Binder mutations at a basic, proline-rich site on a phosphatase

A loop proline set between two lysines is the most distinctive residue of this site on the target, D,D-heptose 1,7-bisphosphate phosphatase from Nitrososphaerota. Around it lie further prolines, several arginines and a helix bearing acidic side chains. The binder is an 87-residue miniprotein.

Target sequence: MNKKKAIFLDRDGILNRNRDDYVKDISELEIFPNIENFIKKLQASGFLIIVVSNQSAINRGLTTHSNVDEIHASIQAYLNKFGANIDNFYYCPHTPAENCTCRKPKPGLLIKAIDDFSIDPLSSWMVGDRDSDVDAGESVGCKTIKIQENSCDFENILKTILS

Starting binder: MSLEEILKNPSLSDKEKAYLILEGDLYGVGGEDVDDYSIEKLEEKVKEYKKIIEKNKGNKDLVEVAKKALKAHENILEFKRARAARQ

Every structure here, and every gain, loss or lack of change in binding, is estimated by computation rather than measured. Mutations are always in the binder, and the residues they contact belong to the target. Each variant is made from, and compared with, the parent: the best design up to that point.

1. D36N+N75S+F79R. Loop residue D36 forms a salt bridge with target R130 and hydrogen bonds to D131 and S132. On helix 4, N75 hydrogen-bonds to the backbone of P96 and A97, and F79 rests on P105, K106 and P107. The combination seems to hurt predicted binding severely, leaving no reliable complex. Removing a negative charge and adding a positive one probably both suit this basic surface poorly.

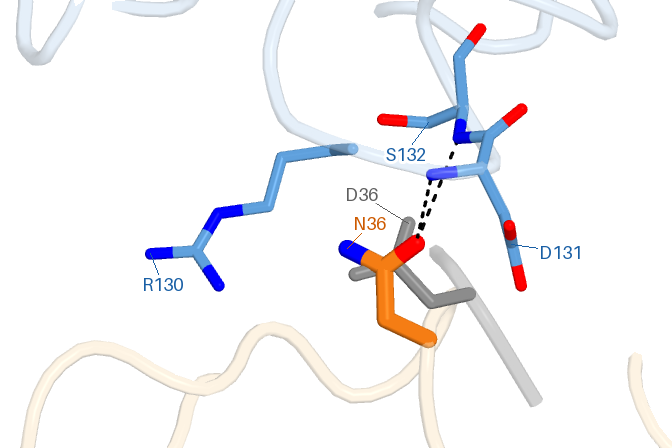
D36N beside target R130, D131 and S132, with the old side chain gray, the new one orange and target residues blue. Here and below, any dashes link polar atoms that lie close in one sampled model; the discussion ignores those that don't recur across predictions.

2. M1K+E32S. M1 has no lasting contact, whereas loop residue E32 pairs with target R60 and R103 and hydrogen-bonds to Y22 and S56. Compared with the parent, the variant shows a loss of predicted affinity. K1 stays free and S32 only grazes R130, so the missing glutamate contacts are the likelier cause.

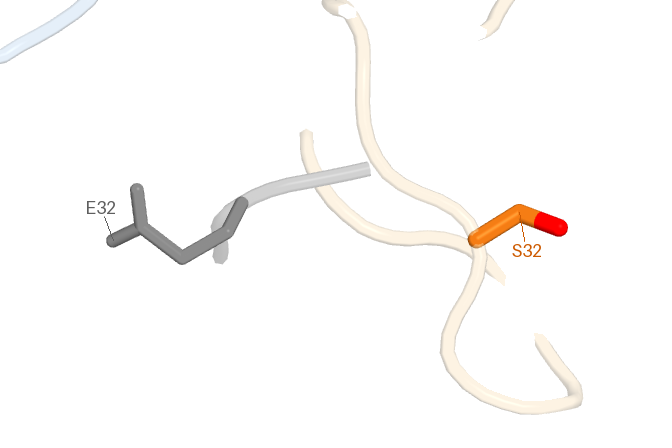
E32S, with the old binder laid onto the new pose and no target residue close enough to draw.

3. E32R+D36Y+K68F. E32 and D36 both engage target arginines, while K68 on helix 4 brushes A97. Our model suggests that these mutations greatly hinder recognition. No dependable pose emerges, plausibly because two acids are lost and an arginine is brought toward like charges.

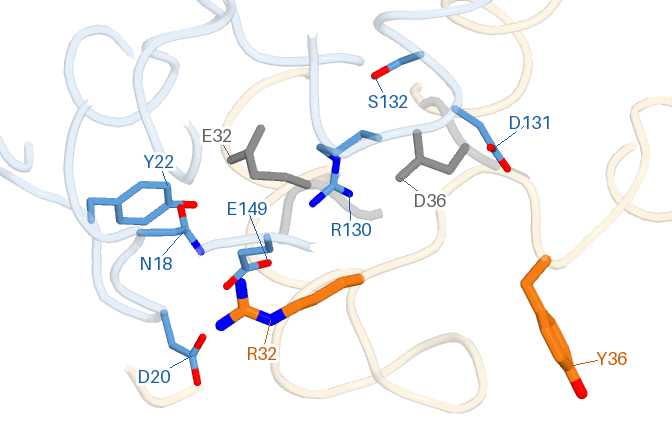
E32R+D36Y overlaid on the parent's pose, near target Y22, R130, D131 and S132.

4. E32R+D35S. Both original acids form salt bridges with target R103, and D35 also lies against P105. The pair seems very damaging to predicted binding, and the binder's placement becomes uncertain. Charge reversal at position 32, shared with variant 3, is a suspect, although it is not tested alone.

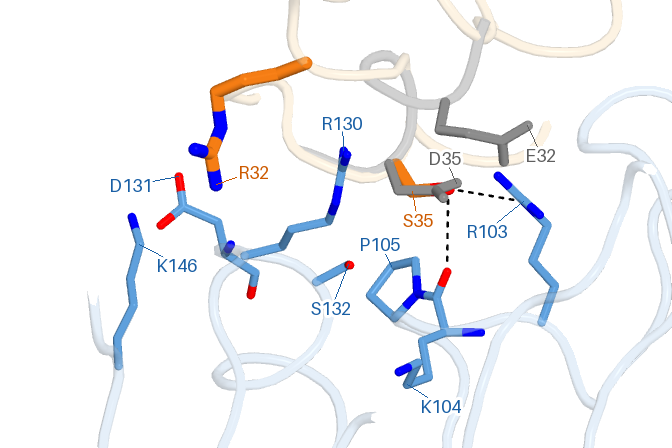
E32R+D35S near target R103, P105 and R130.

5. G31A+F79L+K80L. Loop residue G31 skims target R60, F79 covers P105 through P107, and neighboring K80 pairs with D135. Relative to the parent, computed affinity falls sharply, and the contacts cannot be resolved. Leucine offers neither a flat ring for the prolines nor a charge for the aspartate, and alanine may also restrict the loop.

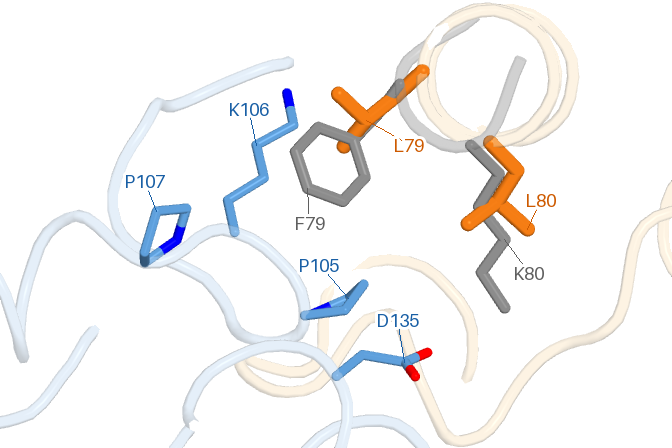
F79L+K80L overlaid on the parent's pose, with target P105, K106, P107 and D135.

6. G30S+K68M+N75Q. G30 and K68 lightly touch target R60 and A97, respectively, while N75 bonds to the P96 and A97 backbone and meets N99. The model suggests that recognition is badly impaired, with no credible docking. Glutamine may reach too far for the space at position 75, though losing the flexible glycine could also matter.

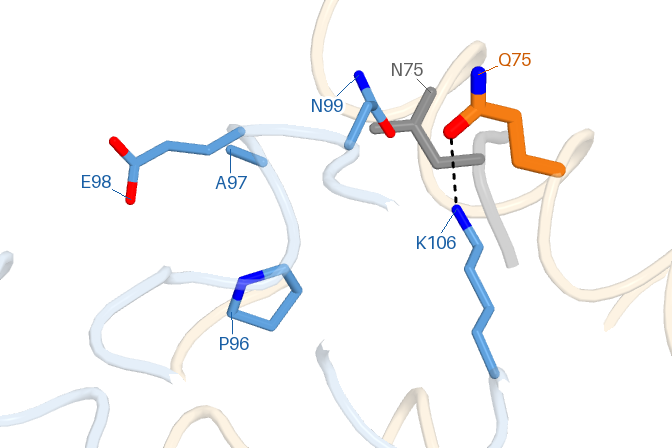
N75Q among target P96, A97, N99 and K106.

7. D35A+N75D+R83K. D35 pairs with target R103, N75 holds the P96 and A97 backbone, and R83 on helix 4 pairs with D135. These mutations seem to help predicted binding, and the variant becomes the parent. The pose shifts: D75 forms a salt bridge with K106, K83 reaches both D135 and E138, and A35 makes only glancing contact. Binder D33 now pairs with R103, I76 settles on P105 and K71 on N99, while E32 leaves Y22 and S56. Better charge matching along helix 4 may explain the gain, but no single mutation can be credited.

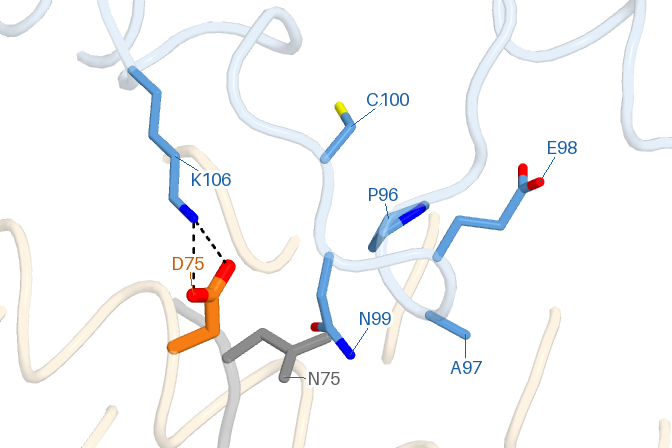
N75D among target P96, A97, N99 and K106.

8. L22Q+K71A. L22 on helix 2 has no persistent contact, and K71 on helix 4 leans on target N99. Against the parent, the variant gains predicted affinity, and both mutations are kept. Q22 remains out of contact, A71 scarcely reaches N99, and binder K80 now also lies against P105. Trimming a long cation near a basic patch may let the helix seat better.

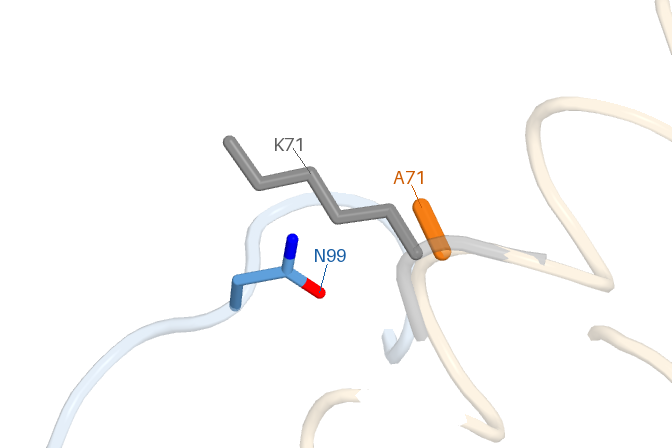
K71A beside target N99.

9. G31D+E32I. In the current parent, both loop residues merely graze target R130. Our model suggests that the pair leaves recognition essentially unchanged, so it is not adopted. D31 gains a salt bridge with R130, I32 stays marginal, and binder A72 loses its contact with P96. These effects may cancel, and E32 appears to matter less since the pose shifted.

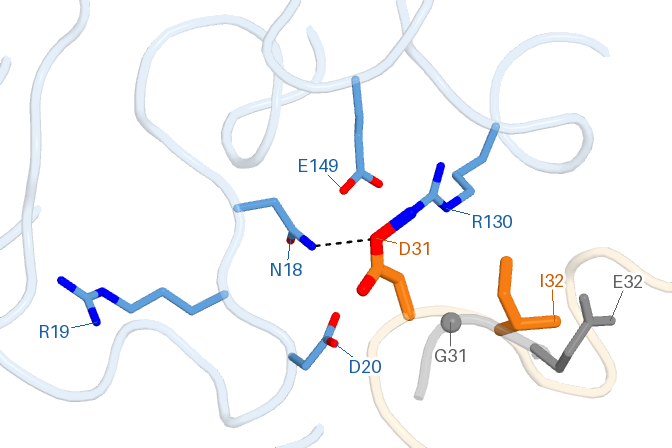
G31D+E32I near target N18, D20 and R130.

10. V34I+A71K+F79R. Loop residue V34 sits on target P96, A71 is at the edge of N99, and F79 covers P105 through P107. The set seems to hurt predicted binding greatly, giving no trustworthy pose. As in variant 1, arginine replaces a ring next to K106, where repulsion is plausible, but the other mutations may contribute.

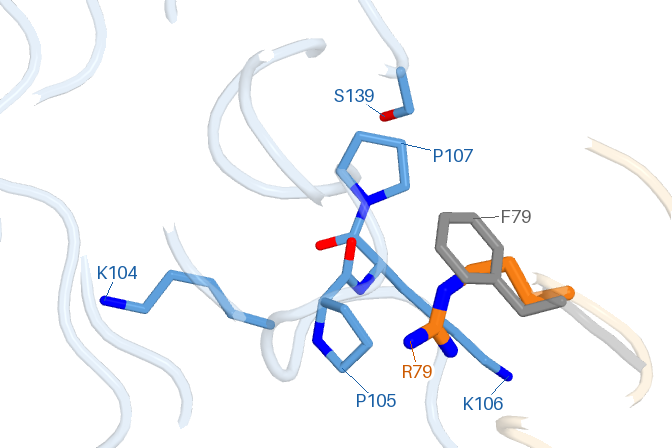
F79R overlaid on the parent's pose, facing target P105, K106 and P107.

11. E23D+A35I+K80I. E23 on helix 2 pairs with target R60, A35 lightly touches K104, P105 and S132, and K80 contacts P105 and D135. Compared with the parent, predicted affinity drops steeply, and no binding mode is well defined. Shortening E23 and removing the charge at 80 endanger their salt bridges, while isoleucine may crowd position 35.

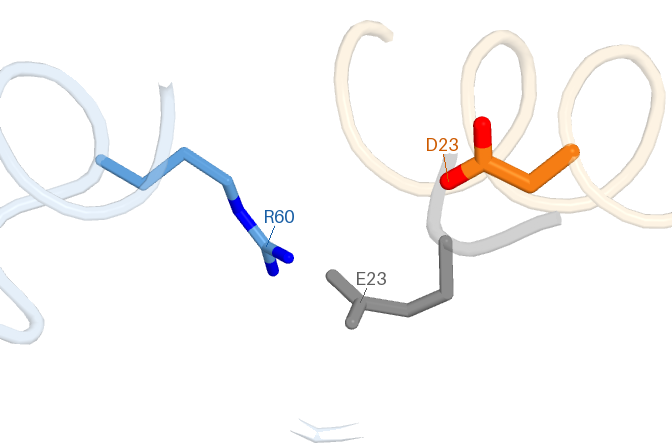
E23D overlaid on the parent's pose, opposite target R60.

12. A35N+A71S. Both alanines make only faint contact, A35 around target P105 and A71 with N99. The model suggests that the pair hinders recognition. Yet N35 lies against R103 and P105, S71 hydrogen-bonds to N99, and binder K68 meets A97, although K80 loses P105. The added contacts do not explain the decline; the cost of stripping water from polar groups may outweigh them.

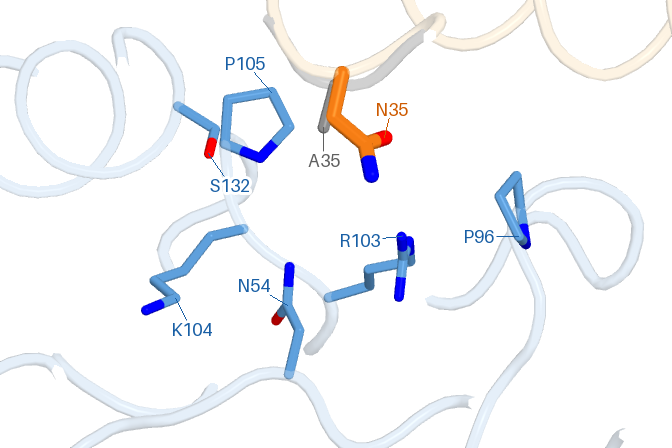
A35N near target R103, K104, P105 and S132.

13. K68L+D75W. K68 brushes target A97, while D75 rests on N99 and pairs with K106. The mutations seem highly detrimental to predicted binding, and no convincing complex forms. Tryptophan cannot make the salt bridge and is probably too bulky here.

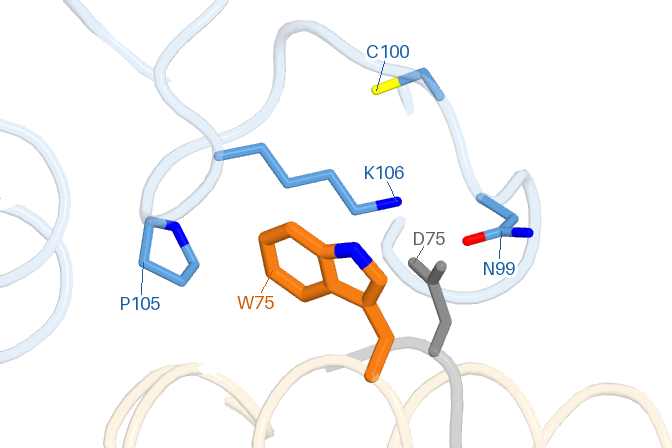
D75W near target N99, P105 and K106.

14. D33E+A72L+I76V. Loop residue D33 pairs with target R103, while A72 and I76 on helix 4 rest on P96 and P105, respectively. Relative to the parent, the variant suffers a large loss of computed affinity, and its pose is uncertain. Each mutation changes size while keeping chemical character, which suggests a close steric fit at one or more of these positions.

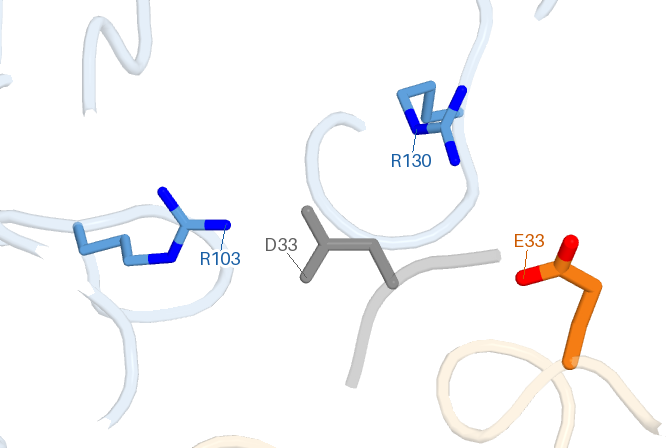
D33E overlaid on the parent's pose, with target R103 and R130.

15. D25E+Y49F+A69V. These residues, on helices 2, 3 and 4 respectively, make no steady contact with the target. Our model suggests that the mutations enhance recognition, and all are carried forward. The new side chains also stay off the target, so contacts do not explain the gain. An effect on the binder's own fold is possible.

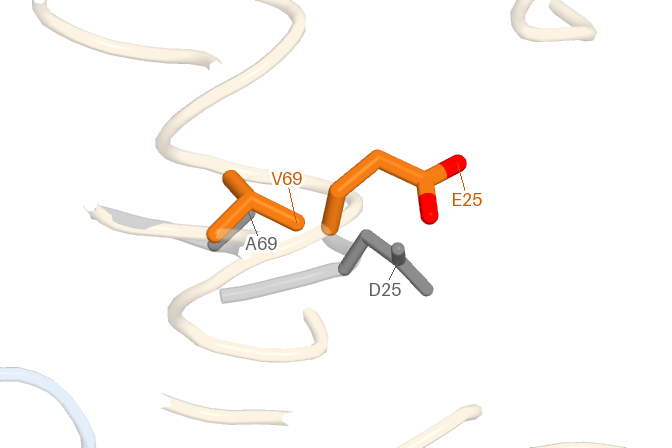
D25E+A69V, with no target residue close enough to draw.

16. D33E+D75E+F79W. D33 pairs with target R103, D75 pairs with K106, and F79 lies across P105 through P107. The combination seems to hurt predicted binding severely, with no reliable placement. Charge and aromatic character are preserved but every side chain grows, again pointing to limited room.

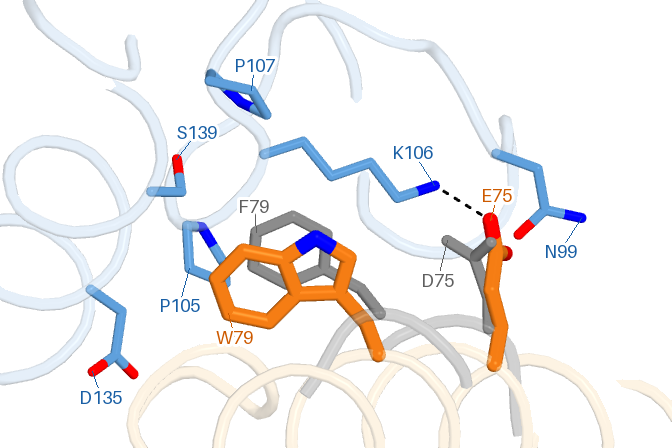
D75E+F79W near target N99, P105, K106 and P107.

Variant 15 is the best design overall and is predicted to bind far better than the starting one, with a well-defined modelled interface. It carries L22Q+D25E+D35A+Y49F+A69V+K71A+N75D+R83K.

Final binder: MSLEEILKNPSLSDKEKAYLIQEGELYGVGGEDVADYSIEKLEEKVKEFKKIIEKNKGNKDLVEVAKKVLAAHEDILEFKRAKAARQ

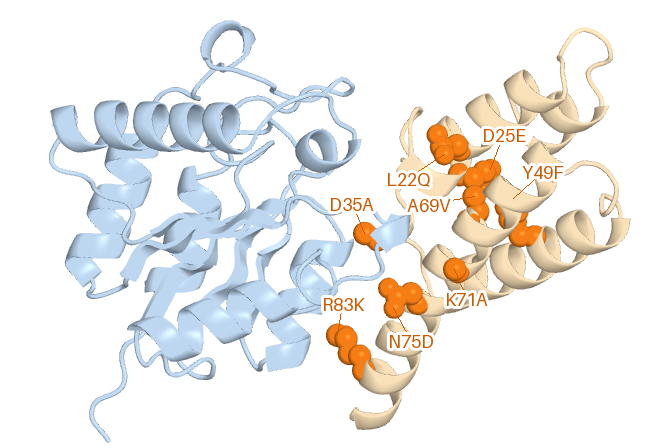
The final complex, with the target pale blue, the binder pale orange and side chains that differ from the start as orange spheres.

The predictions favor a binder that covers this target's prolines with nonpolar side chains and matches the surrounding charges. Binder F79 spans target P105 through P107, I76 rests on P105, and L26, Y27, V34 and A72 gather around P96. Acids face the basic residues: binder E23 meets target R60, D33 meets R103, D75 meets K106, and D36 meets R130 while hydrogen-bonding to S132. At the acidic helix, binder K80 pairs with target D135, and K83 with D135 and E138.

The predictions also favor alanine at binder positions 35 and 71, a short aspartate at 33 and 75, and phenylalanine at 79. They argue against arginine at 32 or 79, against removing the charge at 36 or 80, and against enlarging closely fitted side chains. Because every variant combines mutations, these preferences are inferences from the series as a whole.